The target, an SprT-like family protein from the FCB group, poses a mixed chemical problem. Its helices and loops set aromatic and aliphatic side chains beside histidines and charged groups, so a binder must cover nonpolar surface without stranding polar atoms. The binder here is a nanobody (VHH), numbered sequentially along its chain, as is the target. All structures and effects come from computation, and none is confirmed by experiment.

Target sequence: MNIPSAEYFEVFLDKIYHCKKPFEVKVRDRMPKTRMGSYSPSFYRINIYSKWIVACPLEEIAIHEYAHHIHWTEHEGHRRKGDDRMHGKNFWRIYSALMSNAIRLGLYNDNLIEDIVTK

Starting nanobody, the first lead: QVQLQESGGGSVQPGGSLTLSCAASGYTDHIISMGWFRQAPGKENEGVAAIRRRNGKTTYADSVKGRFTISRDNAKDTVYLRMNSLKPEDTAIYYCASAVISPETGEFQVYWGQGTQVTVSS

This is the structural model for those sequences.
Amino acid sequence: MNIPSAEYFEVFLDKIYHCKKPFEVKVRDRMPKTRMGSYSPSFYRINIYSKWIVACPLEEIAIHEYAHHIHWTEHEGHRRKGDDRMHGKNFWRIYSALMSNAIRLGLYNDNLIEDIVTK
Amino acid sequence: QVQLQESGGGSVQPGGSLTLSCAASGYTDHIISMGWFRQAPGKENEGVAAIRRRNGKTTYADSVKGRFTISRDNAKDTVYLRMNSLKPEDTAIYYCASAVISPETGEFQVYWGQGTQVTVSS
Repeated sequence: MNIPSAEYFEVFLDKIYHCKKPFEVKVRDRMPKTRMGSYSPSFYRINIYSKWIVACPLEEIAIHEYAHHIHWTEHEGHRRKGDDRMHGKNFWRIYSALMSNAIRLGLYNDNLIEDIVTK
Repeated sequence: QVQLQESGGGSVQPGGSLTLSCAASGYTDHIISMGWFRQAPGKENEGVAAIRRRNGKTTYADSVKGRFTISRDNAKDTVYLRMNSLKPEDTAIYYCASAVISPETGEFQVYWGQGTQVTVSS
């Protein structure tokens, strides 16, 4: 299996949505026990744990972590309250919008998400 | 909560075949994929094969392509790994895993089986 570069993911995510705040991607050759990716707000850094590629398309992991970046930097995610708590209602809305946009733009084609969006 | 029950495993000679199975129960509607990982002696855990729940798309590690086949039952809650043409390097503990994304929280969660030993030796 081919593991995309950090630059690939940075371009991929920027094509989906151009965030006002910069971010970086690190592709890490390991598999944490329960996490497929992570976001470090202090560094604006998205981590993708590439050994998860068999179980989940890495693009889906990247979009999930990008939703954290957008939530933190362009919305009220830094407050960590109510609908803006980590993985709260507003995070979910951002994540769903990114996935829908990736599919609409032809940048990501997984029938699971496409089935949800086209209904 | 997802619970995983594994079966299969054992010892075979090179060139032999085994089939592993893994049954999921609990909140299975939120599963996005199920698959198999393995850990060989002295090595890190690696992905072997997975199947996406909704569309049935399969993914294989390069080292097992053409030899291993992942499949599922009609309910999509049980997955099977048919392993043919087994080699000594396939010797490992094989773990079933289930990846879940919560529609309420967006959090990726992974549930693991207890593992089953596969040994390929003459």

Mutations always refer to the binder, and each mutant is built on the current lead.

## Mutant 1

Judged against the starting design, Arg52Lys with Val110Phe confers diminished predicted binding. In CDR2, Arg52 rests on target Pro57 and forms salt bridges with target Glu60 and Asp110, while CDR3 Val110 lies against target Met36 and Trp52. The mutant cannot be placed reliably on the target, so neither mutation can be singled out. Both are dropped.

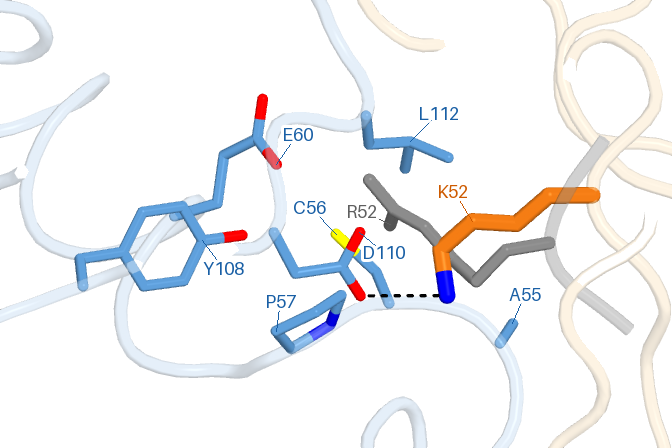
Arg52Lys near target Pro57, Glu60 and Asp110, with the old side chain gray, the new one orange and target residues blue. Dashes in these pictures mark polar contacts in a single prediction; the text follows the consensus of the predictions, so the two can differ.

## Mutant 2

Gly106Ala, in CDR3, is predicted to preserve affinity. The backbone hydrogen bond to target His64 persists, and the added methyl group reaches target Phe91. There appears to be room for it but little reward, and glycine stays.

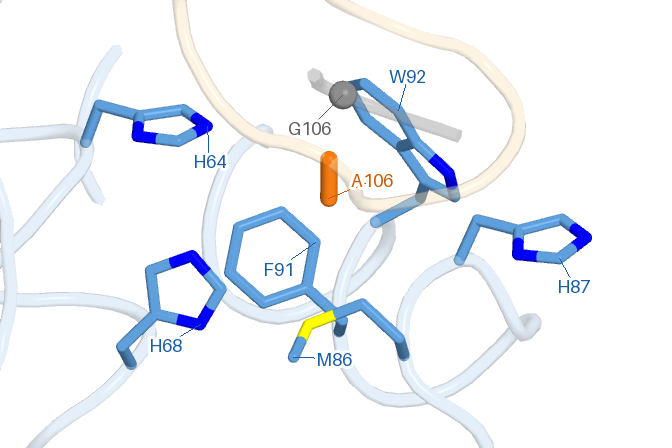
Gly106Ala beside target His64, His87 and Phe91.

## Mutant 3

Versus the current lead, Asn55Arg with Ser102Val binds about equally well in the model. CDR2 position 55 gives up its hydrogen bond to target Asp110 but still meets target Asn111, and CDR3 position 102 only grazes target Trp92 either way. The lost bond seems dispensable. Neither mutation is kept.

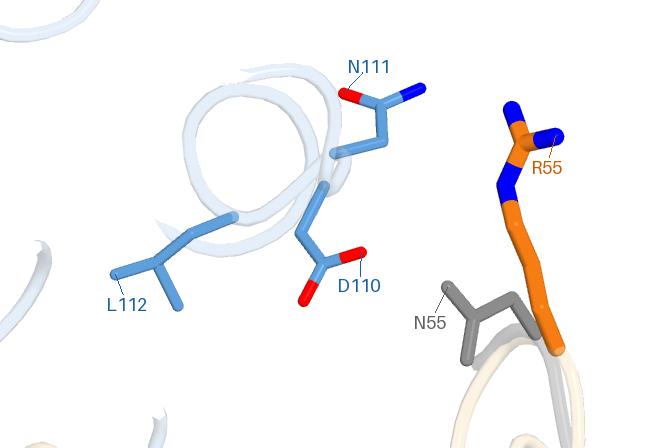
Asn55Arg near target Asp110 and Asn111.

## Mutant 4

For Ala50Phe with Pro103Arg, the prediction is improved binding. In CDR2, Ala50 touches target Val54, whereas Phe50 covers target Ala55 as well, a contact that binder Phe37 relinquishes. CDR3 Pro103 skims target Trp92, and Arg103 finds no stable partner. Broader nonpolar burial by the ring is a plausible cause, though the mutations are not separated. The pair becomes the current lead.

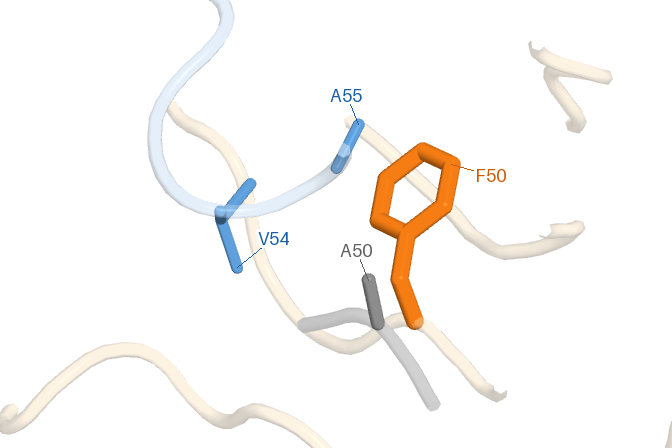
Ala50Phe against target Val54 and Ala55.

## Mutant 5

Carrying Gly106Tyr and Val110His, the binder is expected to attach about as firmly as the current lead. Tyr106 keeps its backbone hydrogen bonds and adds packing on target His87 and Trp92. His110 leaves target Met36 but hydrogen-bonds to the backbone of target Pro32 and Arg35. Losses elsewhere, including the salt bridge from binder Arg52 to target Glu60, may offset these gains. The lead is unchanged.

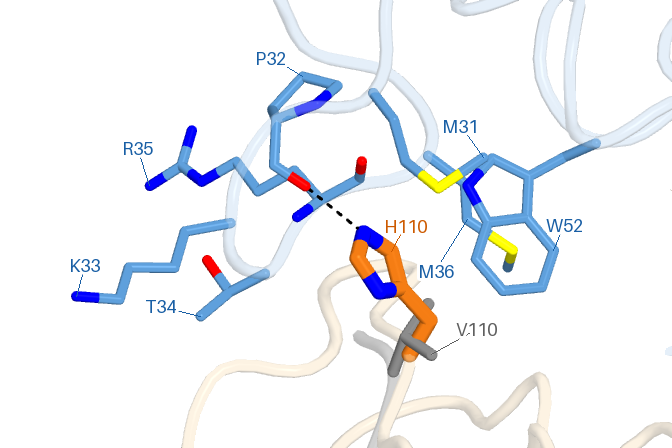
Val110His among target Pro32, Thr34, Arg35 and Trp52.

## Mutant 6

Ala99Gly, in CDR3, yields a looser predicted binder. Both residues make only marginal contact with target Met36, so the contacts do not explain the result. Glycine may make the base of the loop too flexible. Alanine is retained.

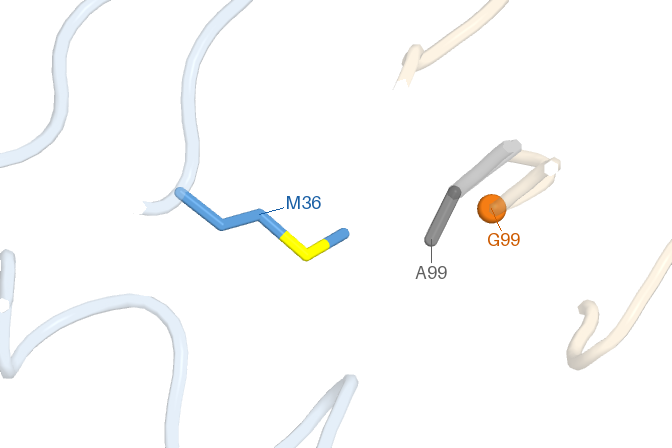
Ala99Gly next to target Met36.

## Mutant 7

Arg54Tyr with Gln109Tyr confers essentially no change in computed binding. In CDR2, tyrosine trades the salt bridges from Arg54 to target Glu114 and Asp115 for packing on target Leu112. CDR3 position 109 stays at the fringe of target Thr34 and Met36. The charge pairs appear replaceable, and neither mutation advances.

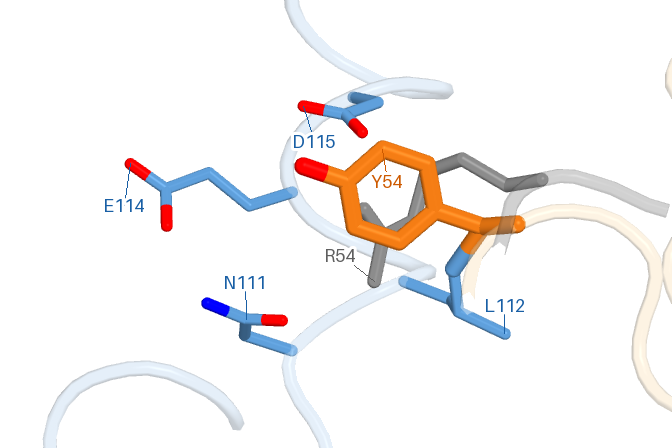
Arg54Tyr near target Leu112, Glu114 and Asp115.

## Mutant 8

The Arg54Lys, Phe108Trp variant is modelled as affinity-preserving. Lys54 keeps the salt bridge to target Asp115 but not Glu114. In CDR3, Trp108 still lies against target Met36, Glu60 and His64, exchanging target Ile61 for Cys56. This pocket seems to accept either aromatic ring. The current lead stands.

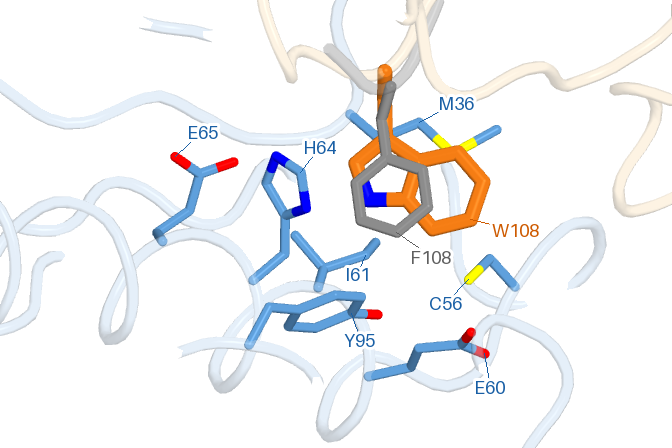
Phe108Trp among target Met36, Cys56, Glu60, Ile61 and His64.

## Mutant 9

Versus the current lead, Phe50Tyr with Thr105Val is predicted to bind worse. Tyr50 covers the same target Val54 and Ala55, but may pay a price for bringing a hydroxyl to nonpolar surface. In CDR3, position 105 loses its backbone hydrogen bond to target His87, and binder Phe108 slips off target Ile61. Either mutation could be responsible, and both are discarded.

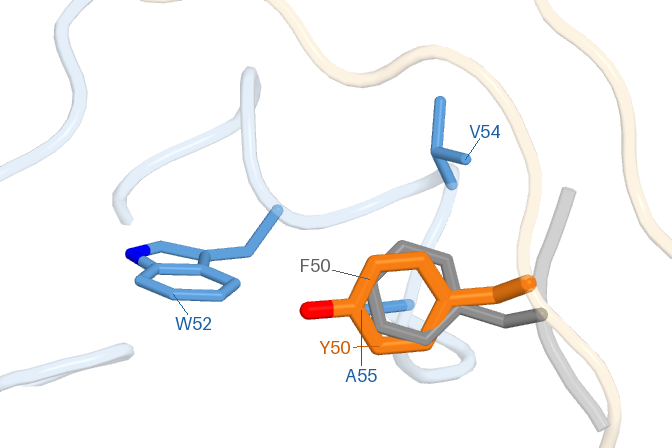
Phe50Tyr beside target Trp52, Val54 and Ala55.

## Mutant 10

Gln109Thr leaves predicted binding unaffected. Like glutamine, threonine only brushes target Thr34 and Met36, consistent with a peripheral position. Glutamine remains.

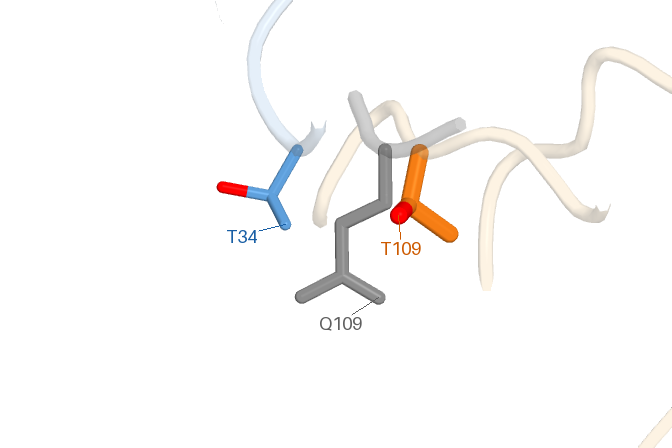
Gln109Thr near target Thr34.

## Mutant 11

With Ser33Thr and Arg54Lys, the binder should attach with similar firmness, according to the model. CDR1 Thr33 preserves the hydrogen bond to the backbone of target Ala55 and adds packing there. Lys54 now keeps the salt bridge to target Glu114 rather than Asp115. Both mutations conserve the original chemistry, and neither is adopted.

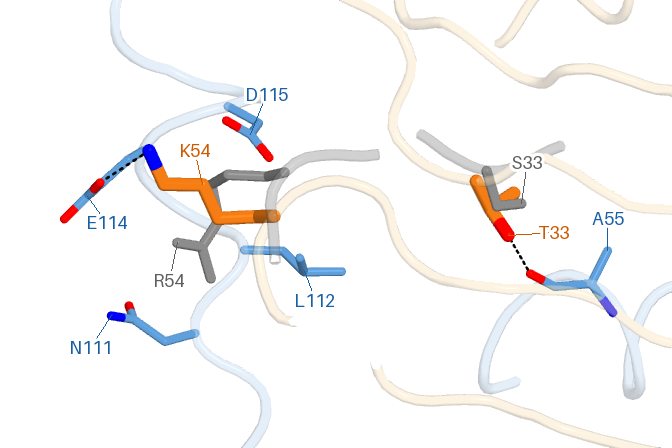
Arg54Lys and Ser33Thr with target Ala55, Glu114 and Asp115.

## Mutant 12

Val110Ala yields a tighter predicted binder. Alanine retains the backbone-to-backbone hydrogen bond with target Thr34 and the contact with target Trp52, while withdrawing from target Met36. Shedding the branched side chain may let the backbones pair more comfortably, although the earlier tolerance of histidine argues against a simple size limit. This mutant becomes the current lead.

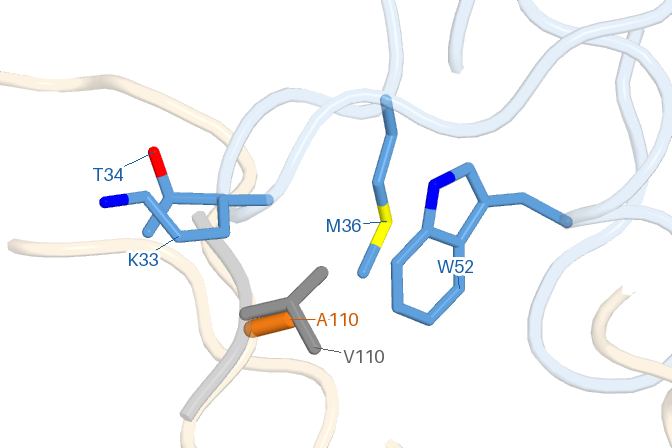
Val110Ala beside target Thr34, Met36 and Trp52.

## Mutant 13

Against the current lead, Ile101Leu with Gln109Leu confers no appreciable change in predicted binding. CDR3 Ile101 contacts target Ile116, and leucine extends this to target Trp92 and Tyr95. Leu109 settles on target Thr34. The extra nonpolar contact brings no evident benefit, and the pair is set aside.

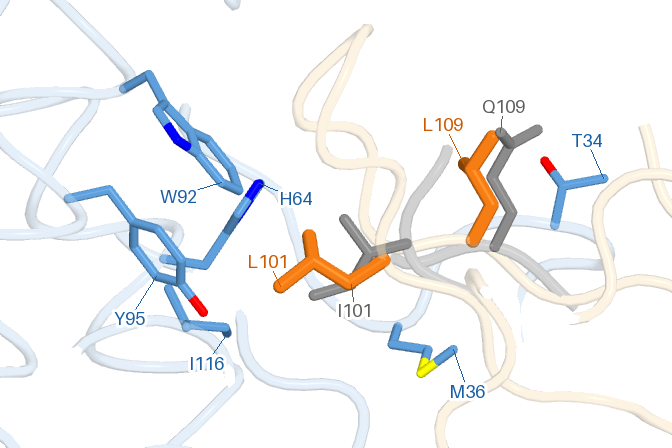
Ile101Leu and Gln109Leu with target Thr34, Trp92, Tyr95 and Ile116.

## Mutant 14

Arg103Thr is computed to preserve affinity. In the current lead, Arg103 hydrogen-bonds to the backbone of target Lys119, whereas threonine has no consistent contact. That bond therefore seems to add little, which points tentatively to Phe50 as the source of the gain in mutant 4. Arginine stays.

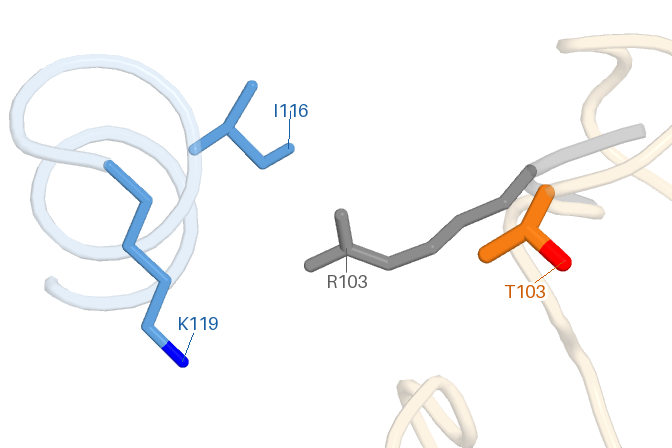
Arg103Thr near target Ile116 and Lys119.

## Mutant 15

Ile32Glu with Ile101Leu is predicted to bind about as well as the current lead. In CDR1, glutamate replaces packing on target Leu112 with a negative charge near target Glu60, an apparently tolerated repulsion. Leu101 leaves target Ile116 and only skims target His64 and Tyr95. The contacts do not explain why these losses cost so little. The lead is unchanged.

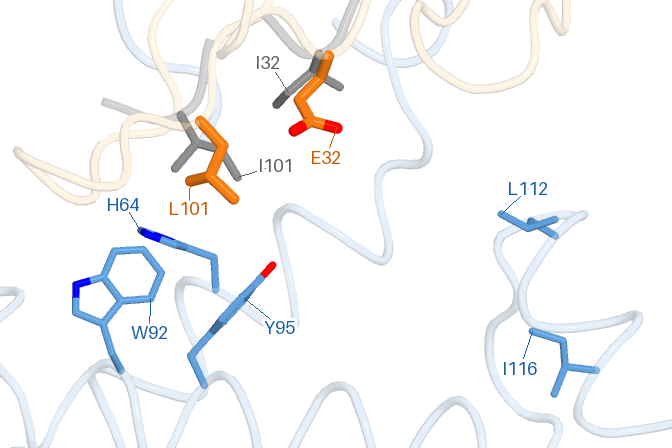
Ile101Leu and Ile32Glu with target His64, Tyr95, Leu112 and Ile116.

## Mutant 16

For Ile101Leu with Thr105Arg, the computed result is improved binding. Leu101 shifts from target Ile116 to Trp92, where binder Arg103 joins it. Arg105 loses the backbone hydrogen bond to target His87, but binder Gly106 gains one, and binder Glu107 forms a salt bridge with target Arg35. Leu101 gave no gain in two earlier pairings, so Arg105 or the combination may act by reseating CDR3. Both mutations are kept.

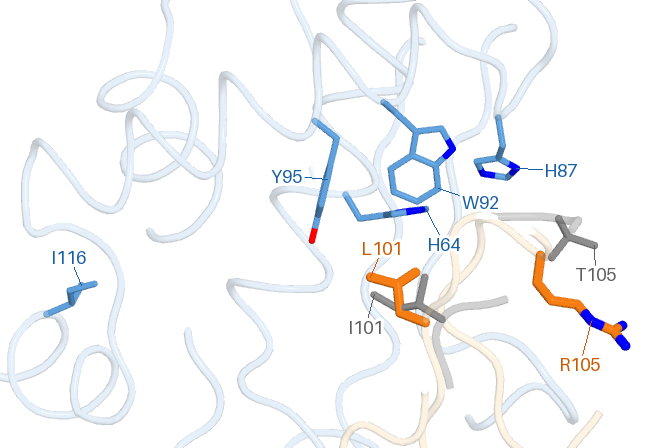
Ile101Leu and Thr105Arg with target His87, Trp92 and Ile116.

## The final design

Mutant 16 is the best design overall, carrying Ala50Phe, Ile101Leu, Pro103Arg, Thr105Arg and Val110Ala. Its predicted binding is far better than that of the starting nanobody, with moderate confidence in the modelled interface.

Final sequence: QVQLQESGGGSVQPGGSLTLSCAASGYTDHIISMGWFRQAPGKENEGVAFIRRRNGKTTYADSVKGRFTISRDNAKDTVYLRMNSLKPEDTAIYYCASAVLSRERGEFQAYWGQGTQVTVSS

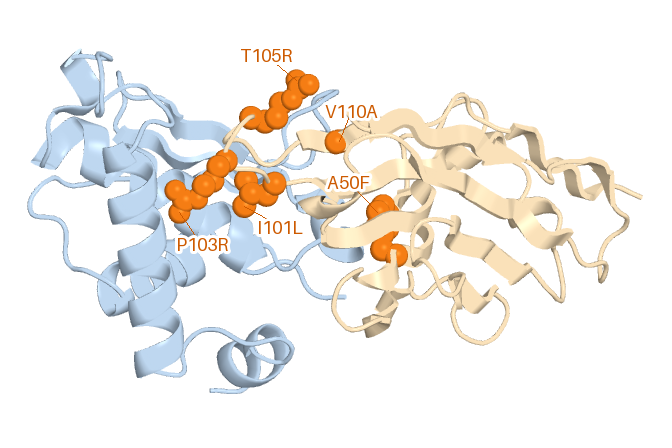
The final complex, with the target pale blue, the binder pale orange and side chains that differ from the start as orange spheres.

## What the predictions favor

The predictions favor nonpolar cover on the target's hydrophobic patches: binder Phe50 over target Val54 and Ala55, and an aromatic at binder position 108 against target Met36 and His64. The binder's framework residues Phe37 and Trp112, never varied, cover target Met31 and Trp52.

Polar anchors surround this core. Binder Ser33, Gly106 and Ala110 hydrogen-bond to target Ala55, the His64/His87 pair and Thr34, respectively, and binder Glu44, Arg52 and Glu107 form salt bridges with target Lys51, Glu60 and Arg35. Within CDR3, alanine is preferred at 99 and 110, and Leu101 is favored together with Arg105. Binder positions 54, 55, 102, 103 and 109 appear permissive.

The mutations to avoid on this evidence are Ala99Gly and, as pairs, Arg52Lys with Val110Phe and Phe50Tyr with Thr105Val. Added contacts alone are a poor guide to predicted affinity at this site.